Side-chain swaps in a minibinder against bacterial GDP-mannose 4,6-dehydratase

Target sequence: MSPPVALISGITGQTGAYLAHRLLQKGHKVVGGTRDASSSDRSRLKRLGVDGDLELLSLAPADFRSVIQCVRKVRPDQIYYLAGQTSVGLSFEQPFESIESIAVGTLNLLEAIRLLGEDIRFFSAGSSECFGNSLVFPLTEESPMRPVSPYAVAKCAAFWSTVNYRQAYGLFACTGILSNHESPLRPDRFVTRKIISSLRSIQAGDADKLTLGNLDIWRDWGWAPDYVEAIDLIMSADNADDYLIASGHTHSLREFLSIACRLAGLDEDQIISSDPGLYRPSELNTIELDPSKIRQQLGWSSTLPFETMVERLYHEELF

Starting binder sequence: GLRTFEIWYSFAGVEYLAEEVYDVDDDDPDPEDDVAKRYIVYMDAELRARGLPAEPFNVQMVVRQ

Folding the sequences together gives this model.
């Protein structure tokens, strides 16, 4: 009996690398789809020790011929579409690129599954950004989608395409609506990773302070290996459905900073520059998420304490 | 002199990173404070010109490259 075959688009990112690691440990064959397999950054796969245990193939999700060719060649039992552009700013830059890489890519993969007649399970990586200006907390899978950026619009389109193909054609197609998830593999352009690297610069004498604005931003941050476990459970379930993946616990950036400074042995009061005039009240300064559906239906919950997660980030602990 | 800054901010519950160039006083030991204030003024004007509320906009962190 052959092992299950998983095709992961986005395998070189944080979520993809941890997912590859988990699926390989379960005995799956793992194939990564990238636009240019020969020039992809494989550093996360190497750090997890799985770079030699998988194959990368060319996949251009916005090109339907590329999608069909890749799916036919790989013959996957599971497809994980994790690739997507993260929003860079409010400039509303490159809306066509967001639509192509997220919305069209999702639709092409769904359509390929339908046309090939394959019994393939499909996972779409959604984003809590789809909720946008939704102001009734805690947010759930039933909360209105009120996107405020082209990226969020594209994620909404991917979500509803996945729902439509599941309902209209009976596909096992799921969206995991992912909230912030952290690990040492998260890109350092994210504020949590940048805080840690900045504290290390202060420890090294390369900087004397860190300039912060509003620290009373409250968010749900989870541990990336836990979230990959949730993705696996969604794709192993008897029935396809959509799930919000979140820790269910809300913490402030101030709490994160306090823990990180203590770990670094730095006096927060002496190294932090923060002008109270930069604090601006907003109903969206505090975002609460309710992952009850995934807990009740699949038995998944995030159990890693917030302080332990920050410790692992600081110490570069992959697990 | 002209310097590049990374600015982490949030708008409508979504976190963003901007990369901006500012002409700062080379003698200012803390140009990041000034950059944060200038970016808020800039973004308030941009949001207002588009008819968007400025209230959900917050600077979280500024780092000189």

The 65-residue binder meets the dehydratase through three strands, a helix and adjoining loops. Strand 3 pairs its backbone with target residues T211 to N214, beside a largely nonpolar patch around V191 and L212. Strands 1 and 2 cover the target's S87 to L90 loop and the region from R189 to K194, while the helix faces target D275, L278 and R280.

All structures and effects on binding described here come from computation, not experiment. Each mutant is made from the running best, initially the starting design, and replaces it only if predicted to bind better.

(1) Carrying I to W at position 40 and M to D at position 61, the binder is predicted to bind less well than the running best. Before the swaps, helix residue I40 rests against target L278 and R280, and M61 on strand 3 lies among target V191, K194, L210 and L212. The mutant cannot be placed reliably. Burying a carboxylate in a greasy patch is probably costly, and tryptophan may crowd the helix contact, but the effects cannot be separated. Neither swap is kept.

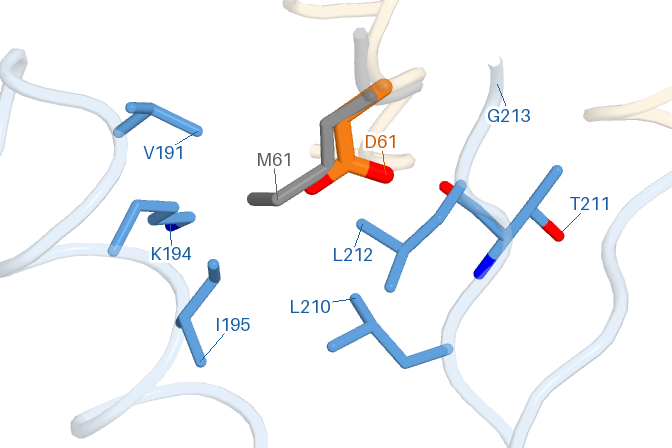
M to D at position 61, overlaid on the earlier pose near target V191, K194, L210 and L212, with the old side chain gray, the new one orange and target residues blue. Throughout, dashed lines are the polar contacts of just the one model drawn; the text goes by what most predictions agree on, which may be fewer bonds.

(2) Against the running best, E to N at position 15 is predicted to give a poorer binder. On strand 2, E15 forms a salt bridge with target R219. Asparagine is shorter and neutral, so lost reach or charge may be responsible, although the mutant's position on the target is uncertain. E15 stays.

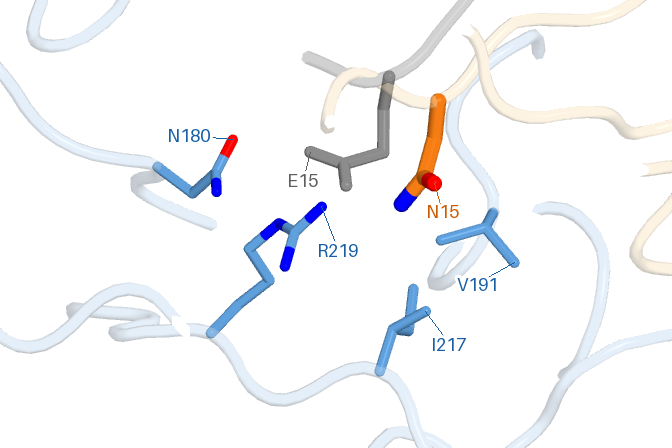
E to N at position 15, with target N180, V191, I217 and R219.

(3) With W to I at position 8, predicted affinity for the target increases. The tryptophan on strand 1 contacts target R189, F190, V191 and K194 and hydrogen bonds to the R189 backbone. Isoleucine touches only V191 and K194. Nearby, binder E15 trades its R219 salt bridge for packing and a backbone hydrogen bond at target V191, and binder V63 leaves target K194. A compact, strand-favoring residue may let this region settle better, and the E15 salt bridge appears dispensable. This mutant becomes the running best.

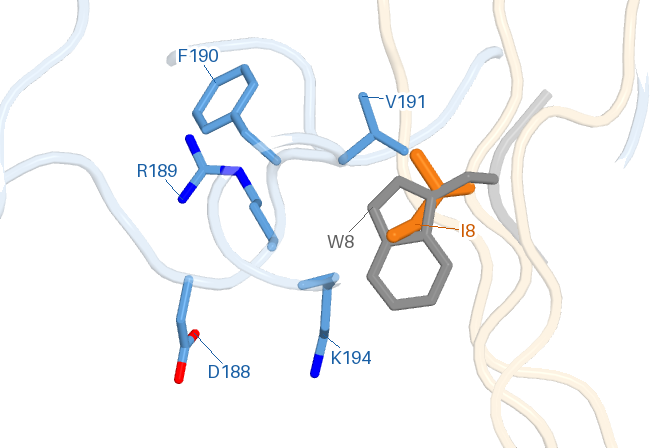
W to I at position 8, with target R189, F190, V191 and K194.

(4) After E to R at position 6 and K to R at position 37, modelled binding is far worse than that of the running best. E6 on strand 1 originally pairs with target K194, and K37 on the helix with target D275. No dependable complex emerges for the mutant. Reversing the charge beside K194 is the likelier cause, since position 37 stays positive, but neither swap is tested alone. Both are dropped.

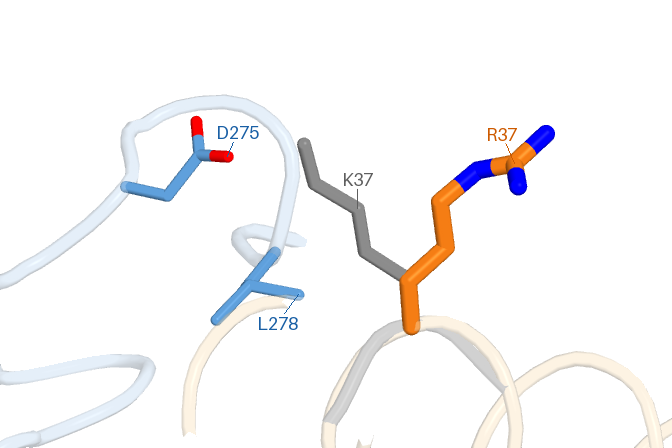
K to R at position 37, overlaid on the earlier pose beside target D275 and L278.

(5) Carrying A to R at position 12 and R to L at position 50, the binder is greatly impaired in predicted binding. Loop residue A12 only grazes target G132, N133, V148 and L284, while helix residue R50 leans on target F92. Arginine may be too large for the space at position 12, and leucine cannot offer an aromatic ring the same cationic partner. With the mutant's placement unresolved, both ideas remain inferences, and the running best stands.

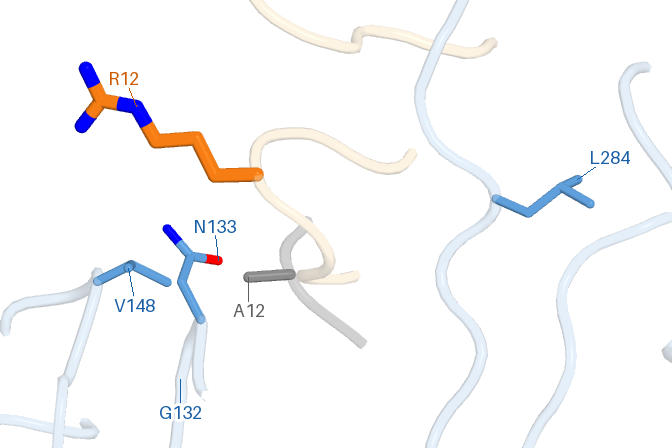
A to R at position 12, with target G132, N133, V148 and L284.

(6) Against the running best, E to Q at position 32 with N to E at position 58 is predicted to give a much poorer binder. Helix residue E32 touches target T211. N58 on strand 3 hydrogen bonds to target N214 and N285 and contacts I217. Glutamate is longer and lacks the amide's hydrogen-bond donor, so it may disrupt this network. The new contacts are uncertain, however, and position 32 may contribute. Neither swap is retained.

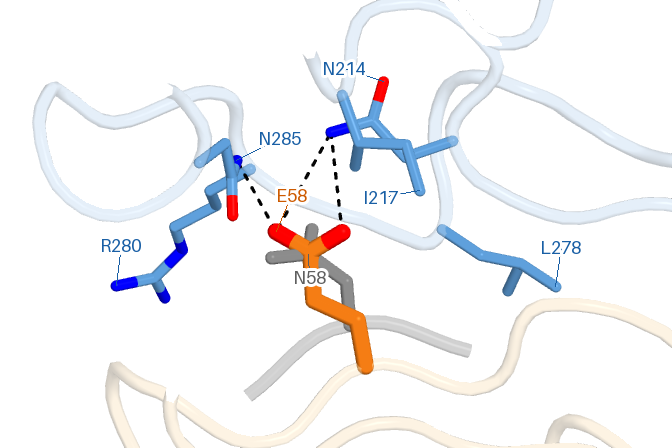
N to E at position 58, with target N214, I217, R280 and N285.

(7) With R to E at position 50 and V to L at position 59, affinity is expected to fall sharply. Binder R50 lies against target F92, and V59 on strand 3 shares a backbone hydrogen bond with target N214. The mutant has no trustworthy docked arrangement. Glutamate is a poor partner for an aromatic face, and leucine favors strands less than valine does. Both mutants lacking R50 fare badly, but each carries a second swap. R50 and V59 remain.

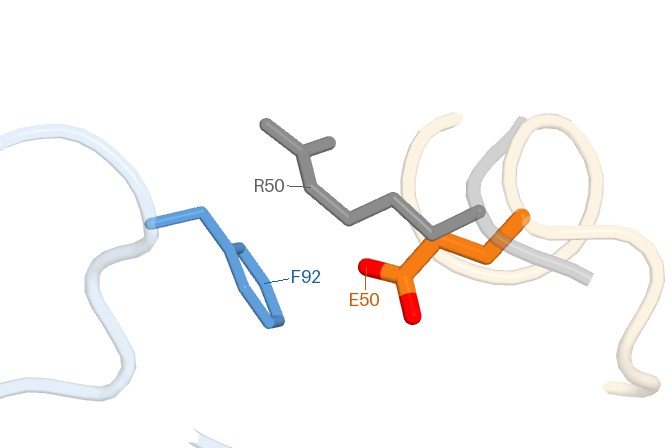
R to E at position 50, overlaid on the earlier pose beside target F92.

(8) After P to R at position 56, computed binding is far better than that of the running best. The loop proline touches target L284, whereas arginine hydrogen bonds to target N133 and the G132 backbone and lies along L135. Its length and hydrogen-bond donors probably suit this polar target loop. Elsewhere, binder S10 gains a hydrogen bond to target R219, and binder K37 and P53 settle against target D275 and N133, respectively, while binder Y16 loses target S87. The swap is carried forward.

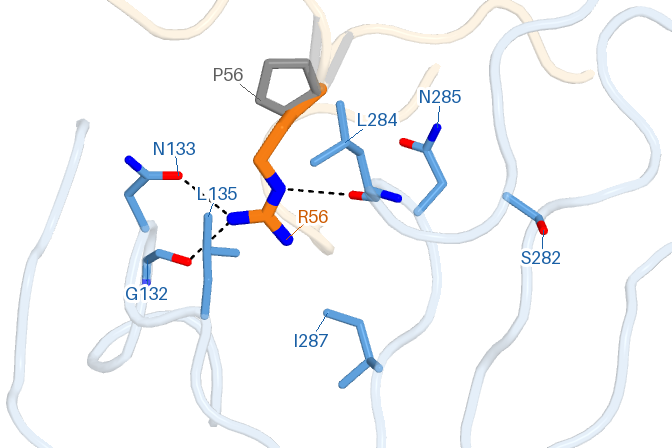
P to R at position 56, with target G132, N133, L135 and L284.

(9) Carrying L to K at position 52, the binder is predicted to bind far more weakly than the running best. This loop leucine nestles against target F92 and V148. Lysine would bring a charge to these nonpolar groups, a plausible penalty, though its actual contacts cannot be established. Leucine is retained.

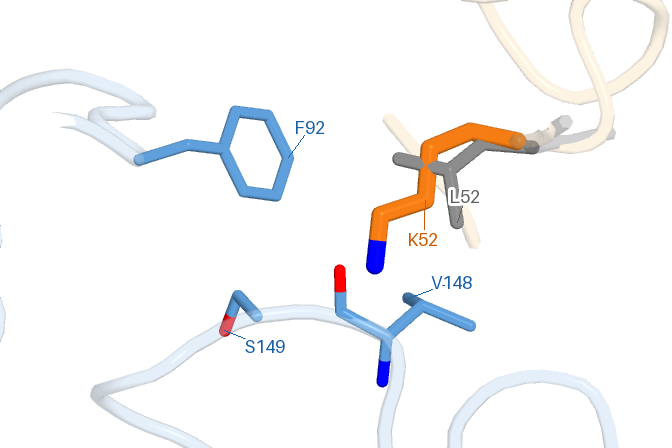
L to K at position 52, overlaid on the earlier pose near target F92, V148 and S149.

(10) Against the running best, L to G at position 17 with E to A at position 32 is predicted to give a poorer binder. L17 on strand 2 contacts target V88 and R189 and pairs its backbone with V88. Glycine loses all of this and merely brushes target G89, whereas alanine at position 32 still touches target T211. Hydrogen bonds from binder S10, D33 and A54 also disappear, and D33 comes near the like-charged target D275, although binder V63 regains target K194. The contacts point toward glycine without isolating it. Both swaps are discarded.

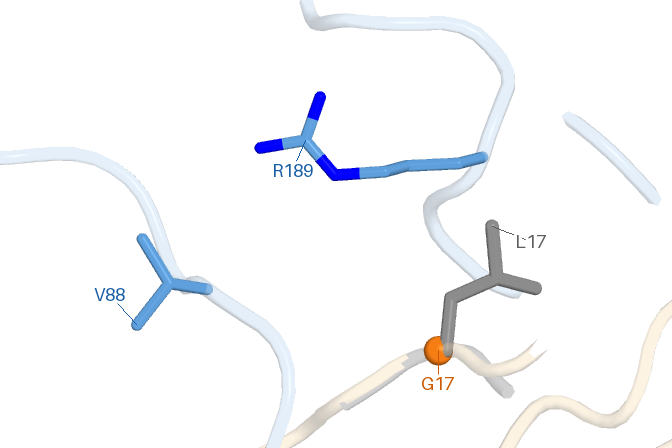
L to G at position 17, with target V88 and R189.

(11) With V to K at position 14 and Y to K at position 16, predicted affinity drops steeply. On strand 2, V14 originally touches target E129, and Y16 covers target V88, G89 and L90. The mutant finds no convincing placement. Although lysine might pair with E129, losing two strand-favoring side chains and their packing may outweigh any such gain. The running best is unchanged.

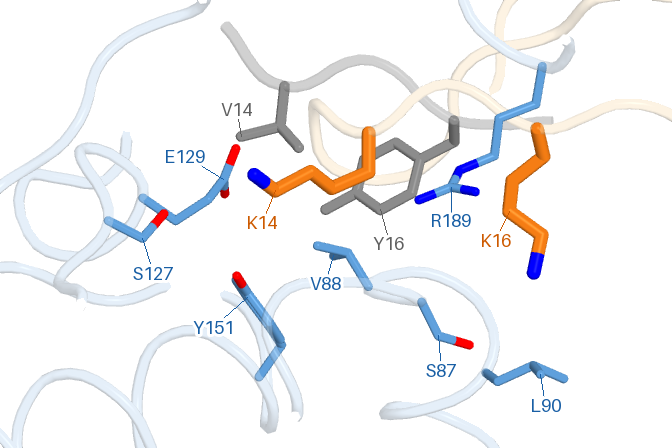
V to K at position 14 and Y to K at position 16, with target S87, V88, L90 and E129.

(12) After M to I at position 43, modelled binding is much worse than that of the running best. This helix methionine only skims target L90, and the mutant's binding mode is uncertain, so the contacts do not explain the loss. Branching close to the backbone might disturb the helix or the binder's own core. M43 stays.

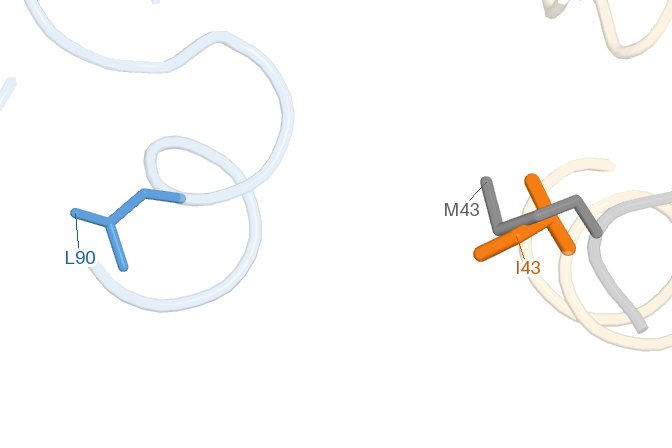
M to I at position 43, with target L90.

(13) Carrying Y to F at position 16, the binder is strongly impaired in predicted binding. The ring stays on the same target loop, holding V88 and G89 but exchanging L90 for S87. Binder S10 loses its hydrogen bond to target R219, while binder R56 gains contact with target L284. These modest shifts hardly explain so large an effect. The hydroxyl seems to matter despite having no identified hydrogen bond to the target, and tyrosine is kept.

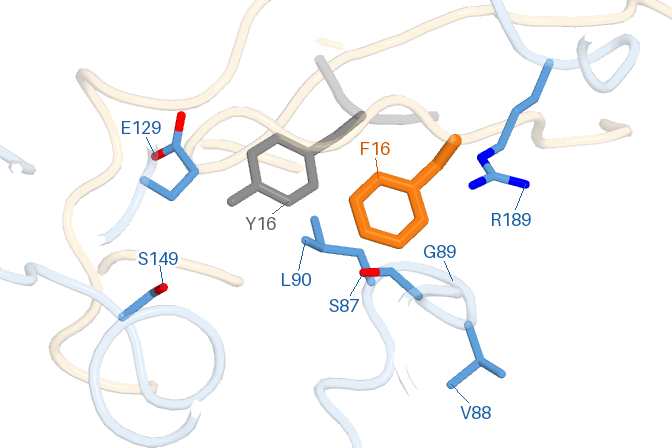
Y to F at position 16, with target S87, V88, G89 and L90.

(14) Against the running best, D to M at position 33 with Q to L at position 60 is predicted to give a far better binder. On the helix, D33 hydrogen bonds to target S273, whereas methionine spreads across target T211, S274, D275 and L278. On strand 3, leucine keeps glutamine's backbone hydrogen bond with target G213 and adds contacts with V191, I217 and L253. Binder D30 also gains hydrogen bonds to target T211 and S273, and binder E32 a salt bridge with target K209. Greater nonpolar burial and removal of a negative charge near D275 may both help, but the credit cannot be divided. Both swaps are kept.

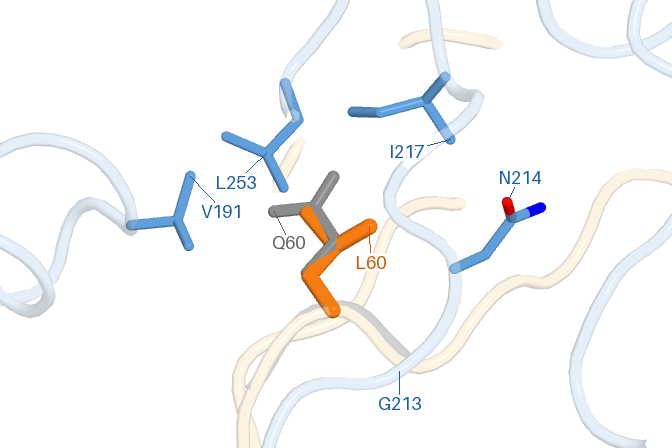
Q to L at position 60, with target V191, G213, I217 and L253.

The best design overall is mutant 14, which is predicted to bind far better than the start and has a confidently modelled interface. It combines W to I at position 8, D to M at position 33, P to R at position 56 and Q to L at position 60.

Final binder sequence: GLRTFEIIYSFAGVEYLAEEVYDVDDDDPDPEMDVAKRYIVYMDAELRARGLPAERFNVLMVVRQ

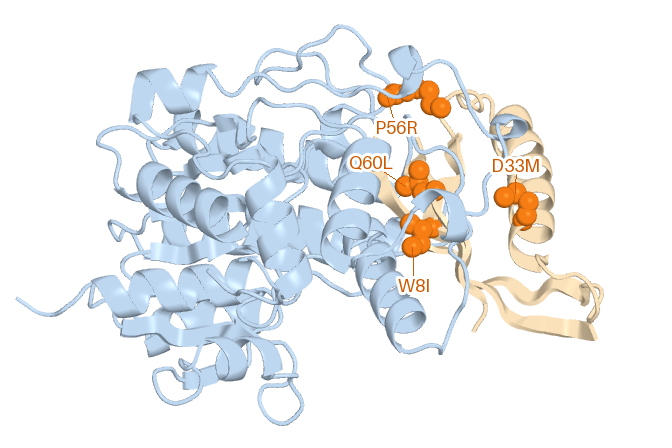
The whole final complex, with the target pale blue, the binder pale orange and side chains that differ from the start as orange spheres.

Against this target, the predictions favor a binder whose strand 3 pairs with the target backbone from T211 to N214, with aliphatic side chains at binder positions 8, 60 and 61 gathered around target V191. They also favor tyrosine at 16 and leucine at 17 on the target's V88 loop, leucine at 52 against target F92 and V148, and a long hydrogen-bond donor, arginine, at 56 toward target G132 and N133. Around these, the preferred design keeps glutamate at 15, methionine at 33 and 43, arginine at 50 and asparagine at 58, and matches binder E6, K37 and D44 to target K194, D275 and R280, respectively. Support is most direct at positions 8, 15, 16, 43, 52 and 56, where swaps stand alone, and elsewhere rests on paired swaps or contacts. The predictions argue against putting charges on nonpolar patches, facing like charges, placing bulky tryptophan at 8 or glycine at 17, and assuming that conservative swaps at 16 or 43 are harmless.